User: The target is the flagellar protein FliL from Vibrionales.

Target sequence: MYKRYISTLIFALSLFASNLSLAEDKPAESQLAYFTLEPDLTTNFHTNGKKLGYIKVRIDIMVMNPQDLAIVEHHQPLIRDAVIELLGKQSEDTIKSLSGREDLRKTLVHKINEILLPETGKTVIADLLFTKYLYQ

Starting minibinder: DPLTAKEEVELVKELRLYLAQGGNVEFAAYLFEKFLGSPEAVEGFSEEDRALYEELKAEIERRLAQ

Computed backbone of the complex, before any changes:
């Protein structure tokens, strides 16, 4: 009985806080702010030796506004080309380092927004992350 | 598509770095839940990788509570 009262209060507070947040008009915009770039991208990169490296990436994108998801969907070919071009210019050392990956991530955000600016008149991509990043 | 164990470990490292550099916690939380949120996610992790996973989870929870 005592344990049930504590559990009920904890659950009620959670539901109350969730309902209050939802009632204040915020959840719908958050739910529509993300896009997965599919299928995965596979491309080559330069190695230190004579063989080409292979890298496979999956990219998830956070957009500035949920209504901009359609812009990202429409311009997927341009976005995919930008990714392939950037990765293909990288050294093996950059591709294989965690700091190099972080630099690539930041560069990609800027590059994609630069490409989309003439088409859209605005900054569309808020951020992106490599949700797969596999090389060999 | 579900991630392999190796891919999950790499995502843990990516999200840890992203947050350490001032990344958006809601984005990190979204991806963590999507790809790392199931009980099976840590199956096959080393002790060290499991520790990184738990640290990441706790950090996300801490920042969302602010």
């Amino acid at each position: 009985m005592y344990k049930r009262y504590i559990s009920t209060l904890i659950f009620a507070l959670s539901l109350f806080a969730s309902n209050l947040s939802l009632a204040e008009d915020k959840p719908a915009e958050s739910q529509l702010a993300y896009f997965t770039l599919e299928p995965d991208l596979t491309t080559n990169f330069h190695t230190n030796g004579k063989k080409l490296g292979y890298i496979k990436v999956r990219i998830d994108i956070m957009v500035m506004n949920p209504q901009d998801l359609a812009i990202v969907e429409h311009h997927q070919p341009l976005i995919r080309d930008a990714v392939i071009e950037l990765l293909g210019k990288q050294s093996e050392d950059t591709i294989k380092s965690l700091s190099g990956r972080e630099d690539l991530r930041k560069t990609l955000v800027h590059k994609i927004n630069e490409i989309l600016l003439p088409e859209t008149g605005k900054t569309v991509i808020a951020d992106l992350l490599f949700t797969k990043y596999l090389y060999q | 598509d579900p991630l392999t164990a190796k891919e999950e470990v790499e995502l843990v490292k990516e999200l840890r770095l992203y947050l350490a550099q001032g990344g958006n916690v809601e984005f990190a939380a979204y991806l963590f839940e999507k790809f790392l949120g199931s009980p099976e996610a840590v199956e096959g992790f080393s002790e060290e990788d499991r520790a990184l996973y738990e640290e990441l989870k706790a950090e996300i929870e801490r920042r969302l509570a602010q």

Every structure and binding verdict here comes from computation, not experiment.

The first round is L3V+L11K, where binder L3 touches target K132 and binder L11 touches target T131. What happens?

Reply: The pair is predicted to be damaging. K11 still reaches target T131, but V3 has no steady contact. Lost packing or a poorly accommodated lysine could be responsible. The starting design remains the baseline.

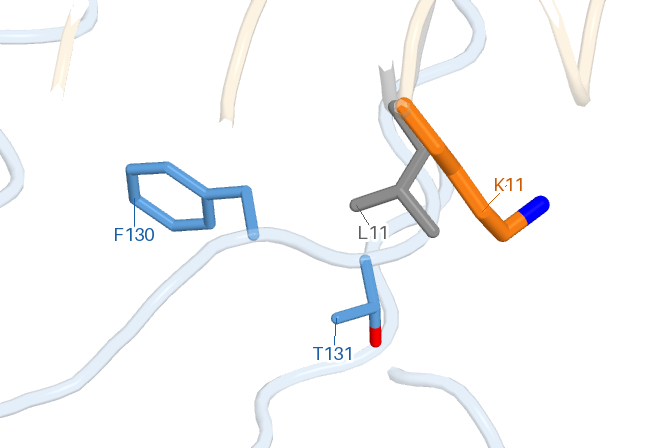
L11K beside target F130 and T131, with the old side chain gray, the new one orange and target residues blue. In every panel, a dashed line is a polar contact in that particular model; a bond that most other predictions lack is treated as absent in the text.

User: What about E7D+F27S? Binder E7 touches target K132 and L134, while F27 nestles among target Y34, D60, I61, M62, D127, L128 and L129.

Reply: This variant is far less likely to bind, by the model, and its pose shifts. S27 keeps only target Y34, with a hydrogen bond. D7 forms salt bridges with target R58 and K132 but approaches the like-charged D40. Either mutation could unsettle the fit.

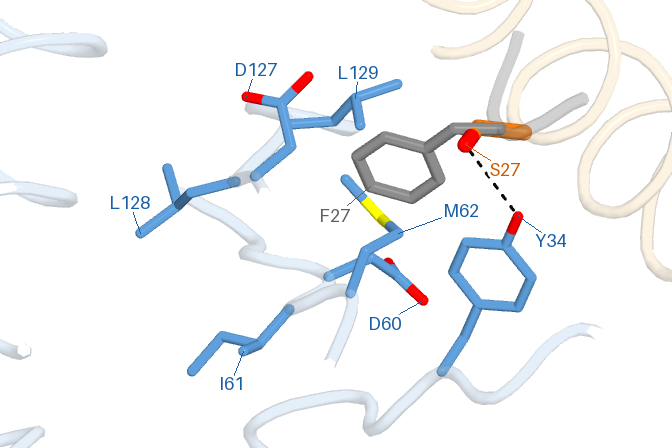
F27S with target Y34, M62 and L129.

User: And E14G+E26D? Binder E14 pairs with target R101, touches L129 and F130, and sits near E102. Binder E26 grazes target Y34.

Reply: These are predicted to be severely damaging. No reliable pose emerges, so the new contacts are unknown. Glycine may weaken the first helix.

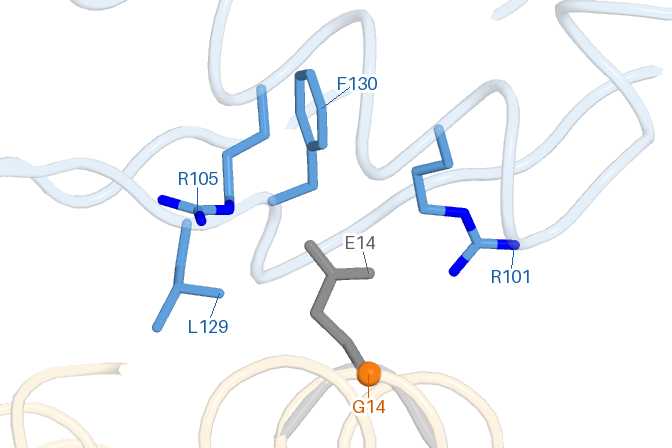
E14G laid onto the baseline pose, near target R101, L129 and F130.

User: F27L+K34F changes the second helix. Binder F27 covers the target patch around M62, and binder K34 bonds to target T36 and D60. How does it fare?

Reply: By the model, it is far less likely to bind, with no dependable placement. Phenylalanine cannot supply lysine's hydrogen bond or salt bridge, and leucine may fit the patch differently.

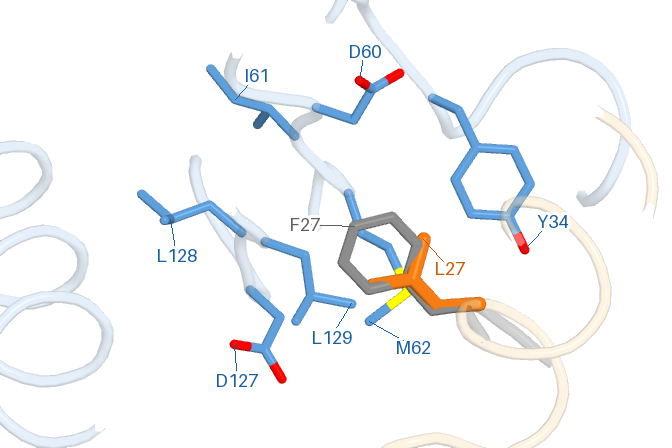
F27L laid onto the baseline pose, near target Y34, D60 and M62.

User: Y18Q+F27R changes the same F27, along with binder Y18, which touches target R105 and L129 and hydrogen-bonds to D127. What follows?

Reply: The combination is predicted to be severely damaging, and the pose is uncertain. Losing the tyrosine ring or bringing a charge to a largely nonpolar patch could each be costly.

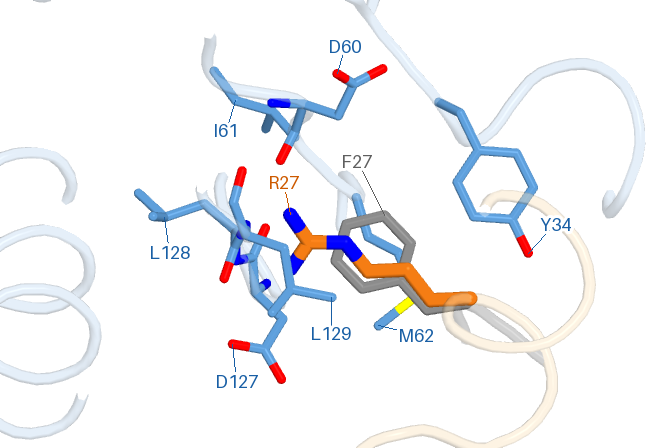
F27R laid onto the baseline pose, near target M62, D127 and L129.

User: How about E14T+L17E? Binder E14 pairs with target R101 close to E102, and binder L17 rests against target L98 and E102.

Reply: This design is more likely to bind, by the model, and becomes the baseline. T14 touches and hydrogen-bonds to target R101. Binder E17 keeps target L98, which binder K13 now reaches too. Threonine may relieve repulsion from target E102 while still engaging R101, though neither mutation is tested alone.

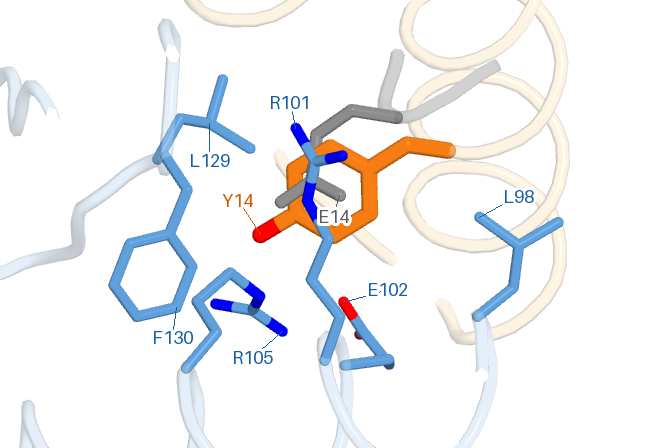
E14Y, the subject of a separate round, near target R101, L129 and F130.

User: Before moving on from the starting design, how does E14Y+L31H compare with it? There, binder E14 pairs with target R101, and binder L31 touches target D60, L129 and T131.

Reply: That round, which precedes E14T+L17E, is predicted to be severely damaging. Y14 lies against target R101, L129 and F130, and H31 adds a hydrogen bond to target D60. However, binder positions 10 and 14 both lose their salt bridges to R101, and binder L3 and L11 lose packing. The bulky tyrosine may displace the first helix.

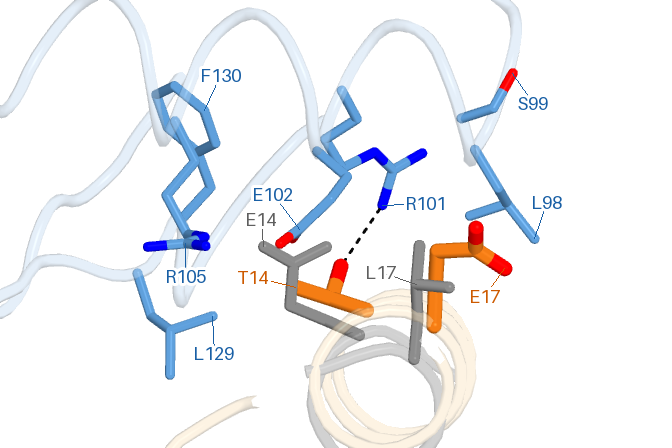
E14T+L17E, for comparison, near target L98, R101 and E102.

User: On the E14T+L17E baseline, what does E17A+F35H do? Binder E17 touches target L98, and binder F35 touches target T131.

Reply: It is predicted to be damaging. H35 keeps target T131 and hydrogen-bonds to D60, but A17 has no steady contact, and binder L3, K6 and K13 lose packing. Those losses may outweigh the new bond.

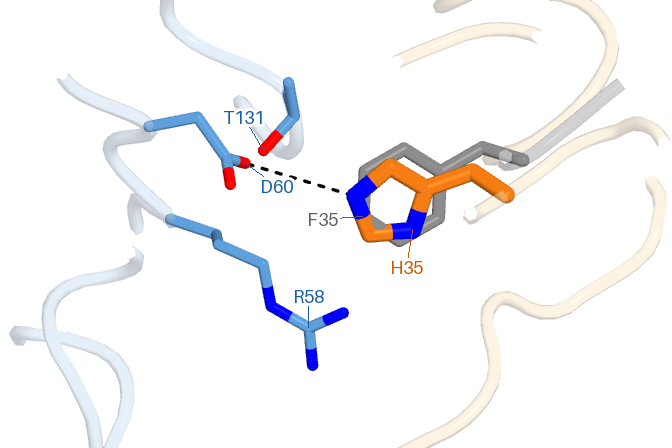
F35H beside target R58, D60 and T131.

User: And E8R+F35Y? Binder E8 has no steady partner, while F35 rests on target T131.

Reply: The pair is predicted to be advantageous, and both mutations join the baseline. Y35 keeps target T131 and adds packing and a hydrogen bond with D60, while binder D1 gains a backbone hydrogen bond to target R58. Binder T14 loses its packing against target R101. R8 makes no lasting contact, so the tyrosine hydroxyl is a plausible contributor, but a charge effect remains possible.

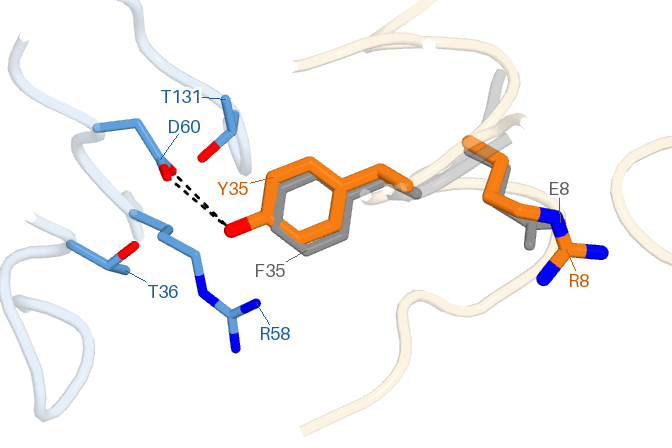
F35Y+E8R with target T36, R58, D60 and T131.

User: What of K6E+E17Y? Binder K6 touches target L134, and binder E17 touches target L98 and E102.

Reply: These are predicted to be tolerated, leaving the baseline unchanged. Both positions keep their partners, Y17 adds target S99, and binder D1 pairs with target K132. Binder K13 loses target L98 and binder Q21 its bond to target K106, so gains and losses may cancel.

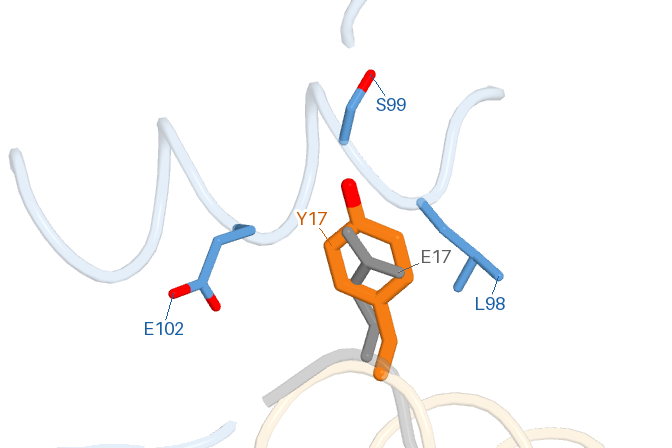
E17Y beside target L98, S99 and E102.

User: In E10D+Y35F, binder E10 starts out paired with target R101, and Y35 contacts target D60 and T131. What is the result?

Reply: The variant is less likely to bind, by the model. D10 preserves the salt bridge, but F35 loses target D60, and binder K6 and K13 lose packing. This fits a useful role for the hydroxyl, although the shorter aspartate may also matter.

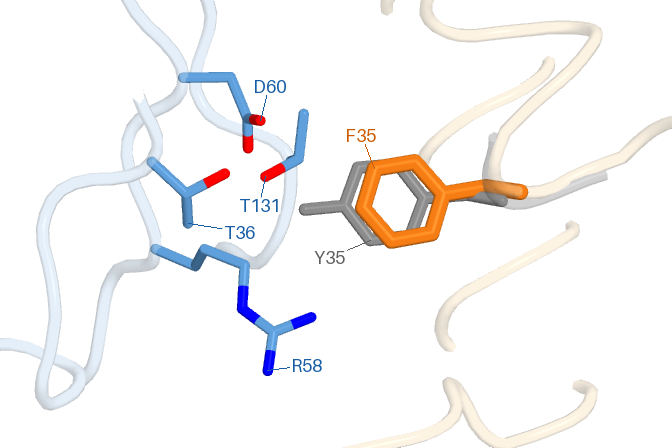
Y35F beside target D60 and T131.

User: How does D1W+T14E do? Binder D1 has a backbone hydrogen bond to target R58, and T14 hydrogen-bonds to target R101.

Reply: It is predicted to be severely damaging. W1 keeps the backbone bond, while binder K6 loses target L134. E14 regains its salt bridge with target R101 but again lies near E102. Repulsion there is a reasonable suspect, though tryptophan may share the blame.

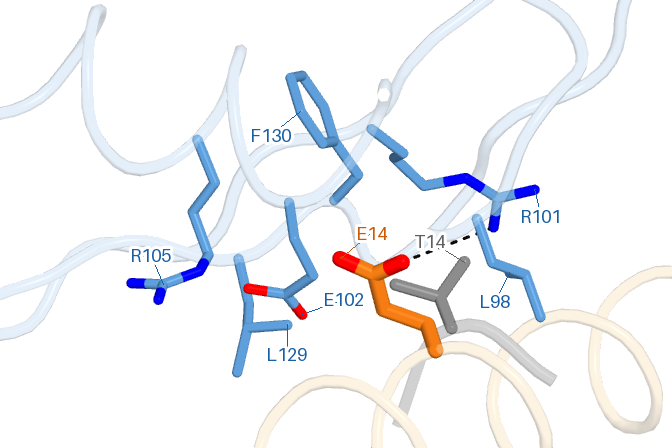
T14E near target R101, E102 and L129.

User: And K6E+Q21N? Binder K6 rests on target L134, while Q21 touches target E102 and hydrogen-bonds to K106.

Reply: By the model, this is about as likely to bind as the baseline, which stays. Both positions keep their packing, but N21 loses the hydrogen bond. That bond may be dispensable, or offset by a new salt bridge between binder D1 and target K132.

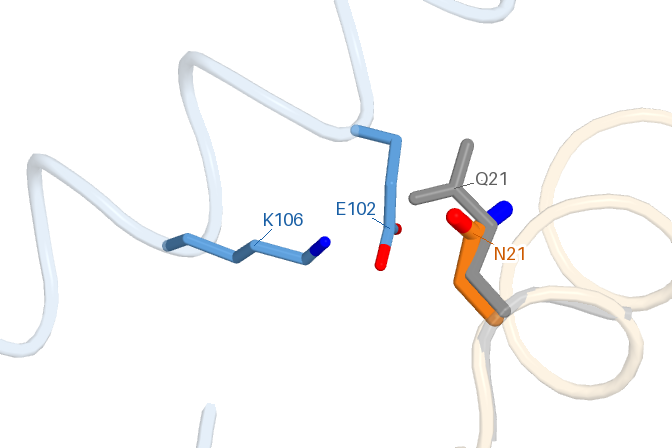
Q21N beside target E102 and K106.

User: What about L3R+L31Y? Binder L3 touches target K132, and binder L31 touches target D60, L129 and T131.

Reply: The pair is predicted to be tolerated but is not carried forward. R3 hydrogen-bonds to the backbone of target T131 while approaching the like-charged R58. Y31 trades target L129 for Y34 and hydrogen-bonds to D60. Bonds elsewhere both form and break, suggesting an even exchange.

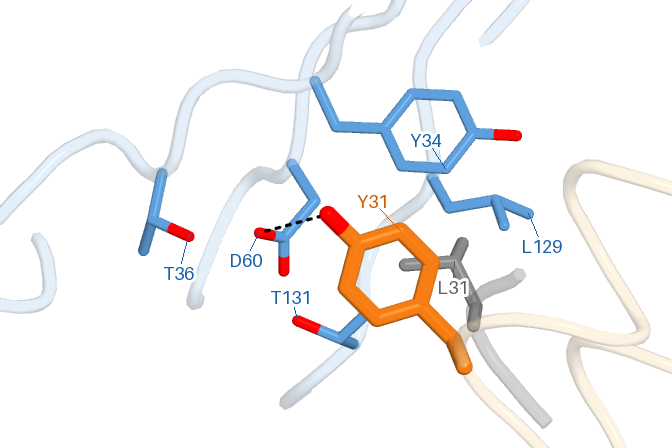
L31Y among target Y34, D60, L129 and T131.

User: In E7R+E26Y, binder E7 initially touches target L134 and pairs with K132, while E26 rests on target L32. What happens?

Reply: This design is far less likely to bind, by the model. The pose shifts, leaving R7 just brushing target S30 and Y26 grazing target L129. Binder E10 also loses its salt bridge to target R101. Arginine facing target K132 could drive the shift through repulsion, though the added ring may contribute.

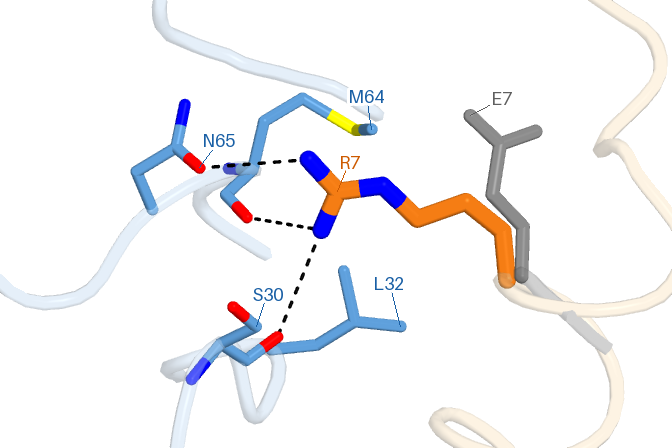
E7R with the old binder laid onto the new pose, near target S30, L32, M64 and N65.

User: And P39S+E54R? Binder P39 sits in a loop and E54 in the third helix, neither with a steady target contact.

Reply: Together they are predicted to be tolerated, and the baseline stands. Neither new residue engages the target, which probably explains it.

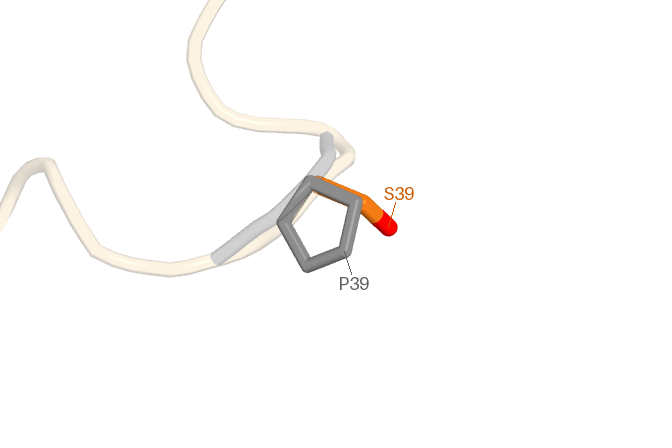
P39S, with no target residue close enough to draw.

User: What does K6L+F27P do? Binder K6 touches target L134, and F27 touches target Y34, I61, M62, D127, L128 and L129.

Reply: It is about as likely to bind, by the model, and does not replace the baseline. L6 only grazes target L134, while P27 touches target L32 and M62. Binder D1 gains a salt bridge with target K132, and binder E10 and T14 add contacts with target R101. The contacts do not fully explain why losing the ring costs so little.

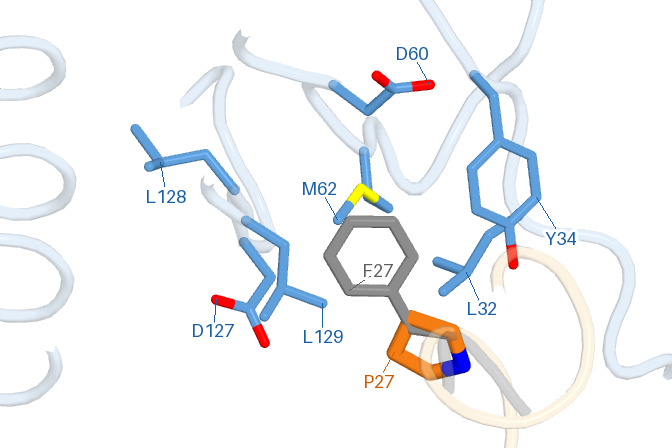
F27P near target L32, Y34, M62 and L129.

User: Which design comes out best overall?

Reply: The one carrying E8R+E14T+L17E+F35Y, which is far more likely to bind than the start, by the model, and has a confidently predicted interface.

Final sequence: DPLTAKERVELVKTLREYLAQGGNVEFAAYLFEKYLGSPEAVEGFSEEDRALYEELKAEIERRLAQ

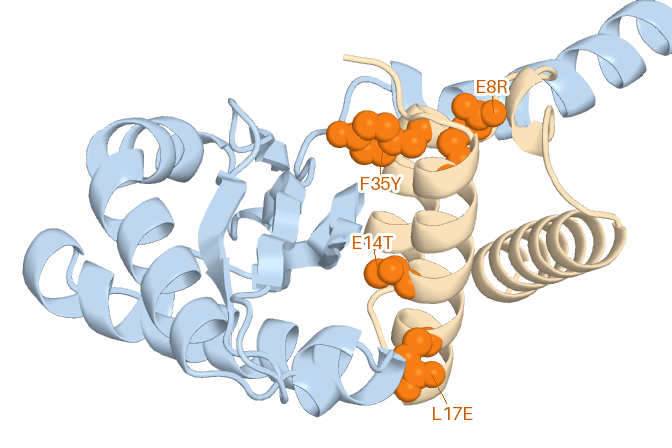
The final complex, with the target pale blue, the binder pale orange and side chains that differ from the start as orange spheres.

User: What does this target want from a binder?

Reply: On the binder's first helix, the predictions favor acidic residues at 7 and 10 facing target K132 and R101, and a small, neutral hydrogen-bonding residue at 14. The best design also keeps binder L11 against target T131 and binder Y18 against target D127 and L129.

On the second helix, they favor binder K34 and Y35 bonding to target D60, leucine or tyrosine at 31, and nonpolar packing from 27 against target M62. Phenylalanine covers that patch broadly, although proline is tolerated alongside K6L.

They disfavor variants with glutamate, glycine or tyrosine at binder position 14, arginine or aspartate at 7, and serine, leucine or arginine at 27. Because the mutations come in pairs, each single-position preference remains an inference.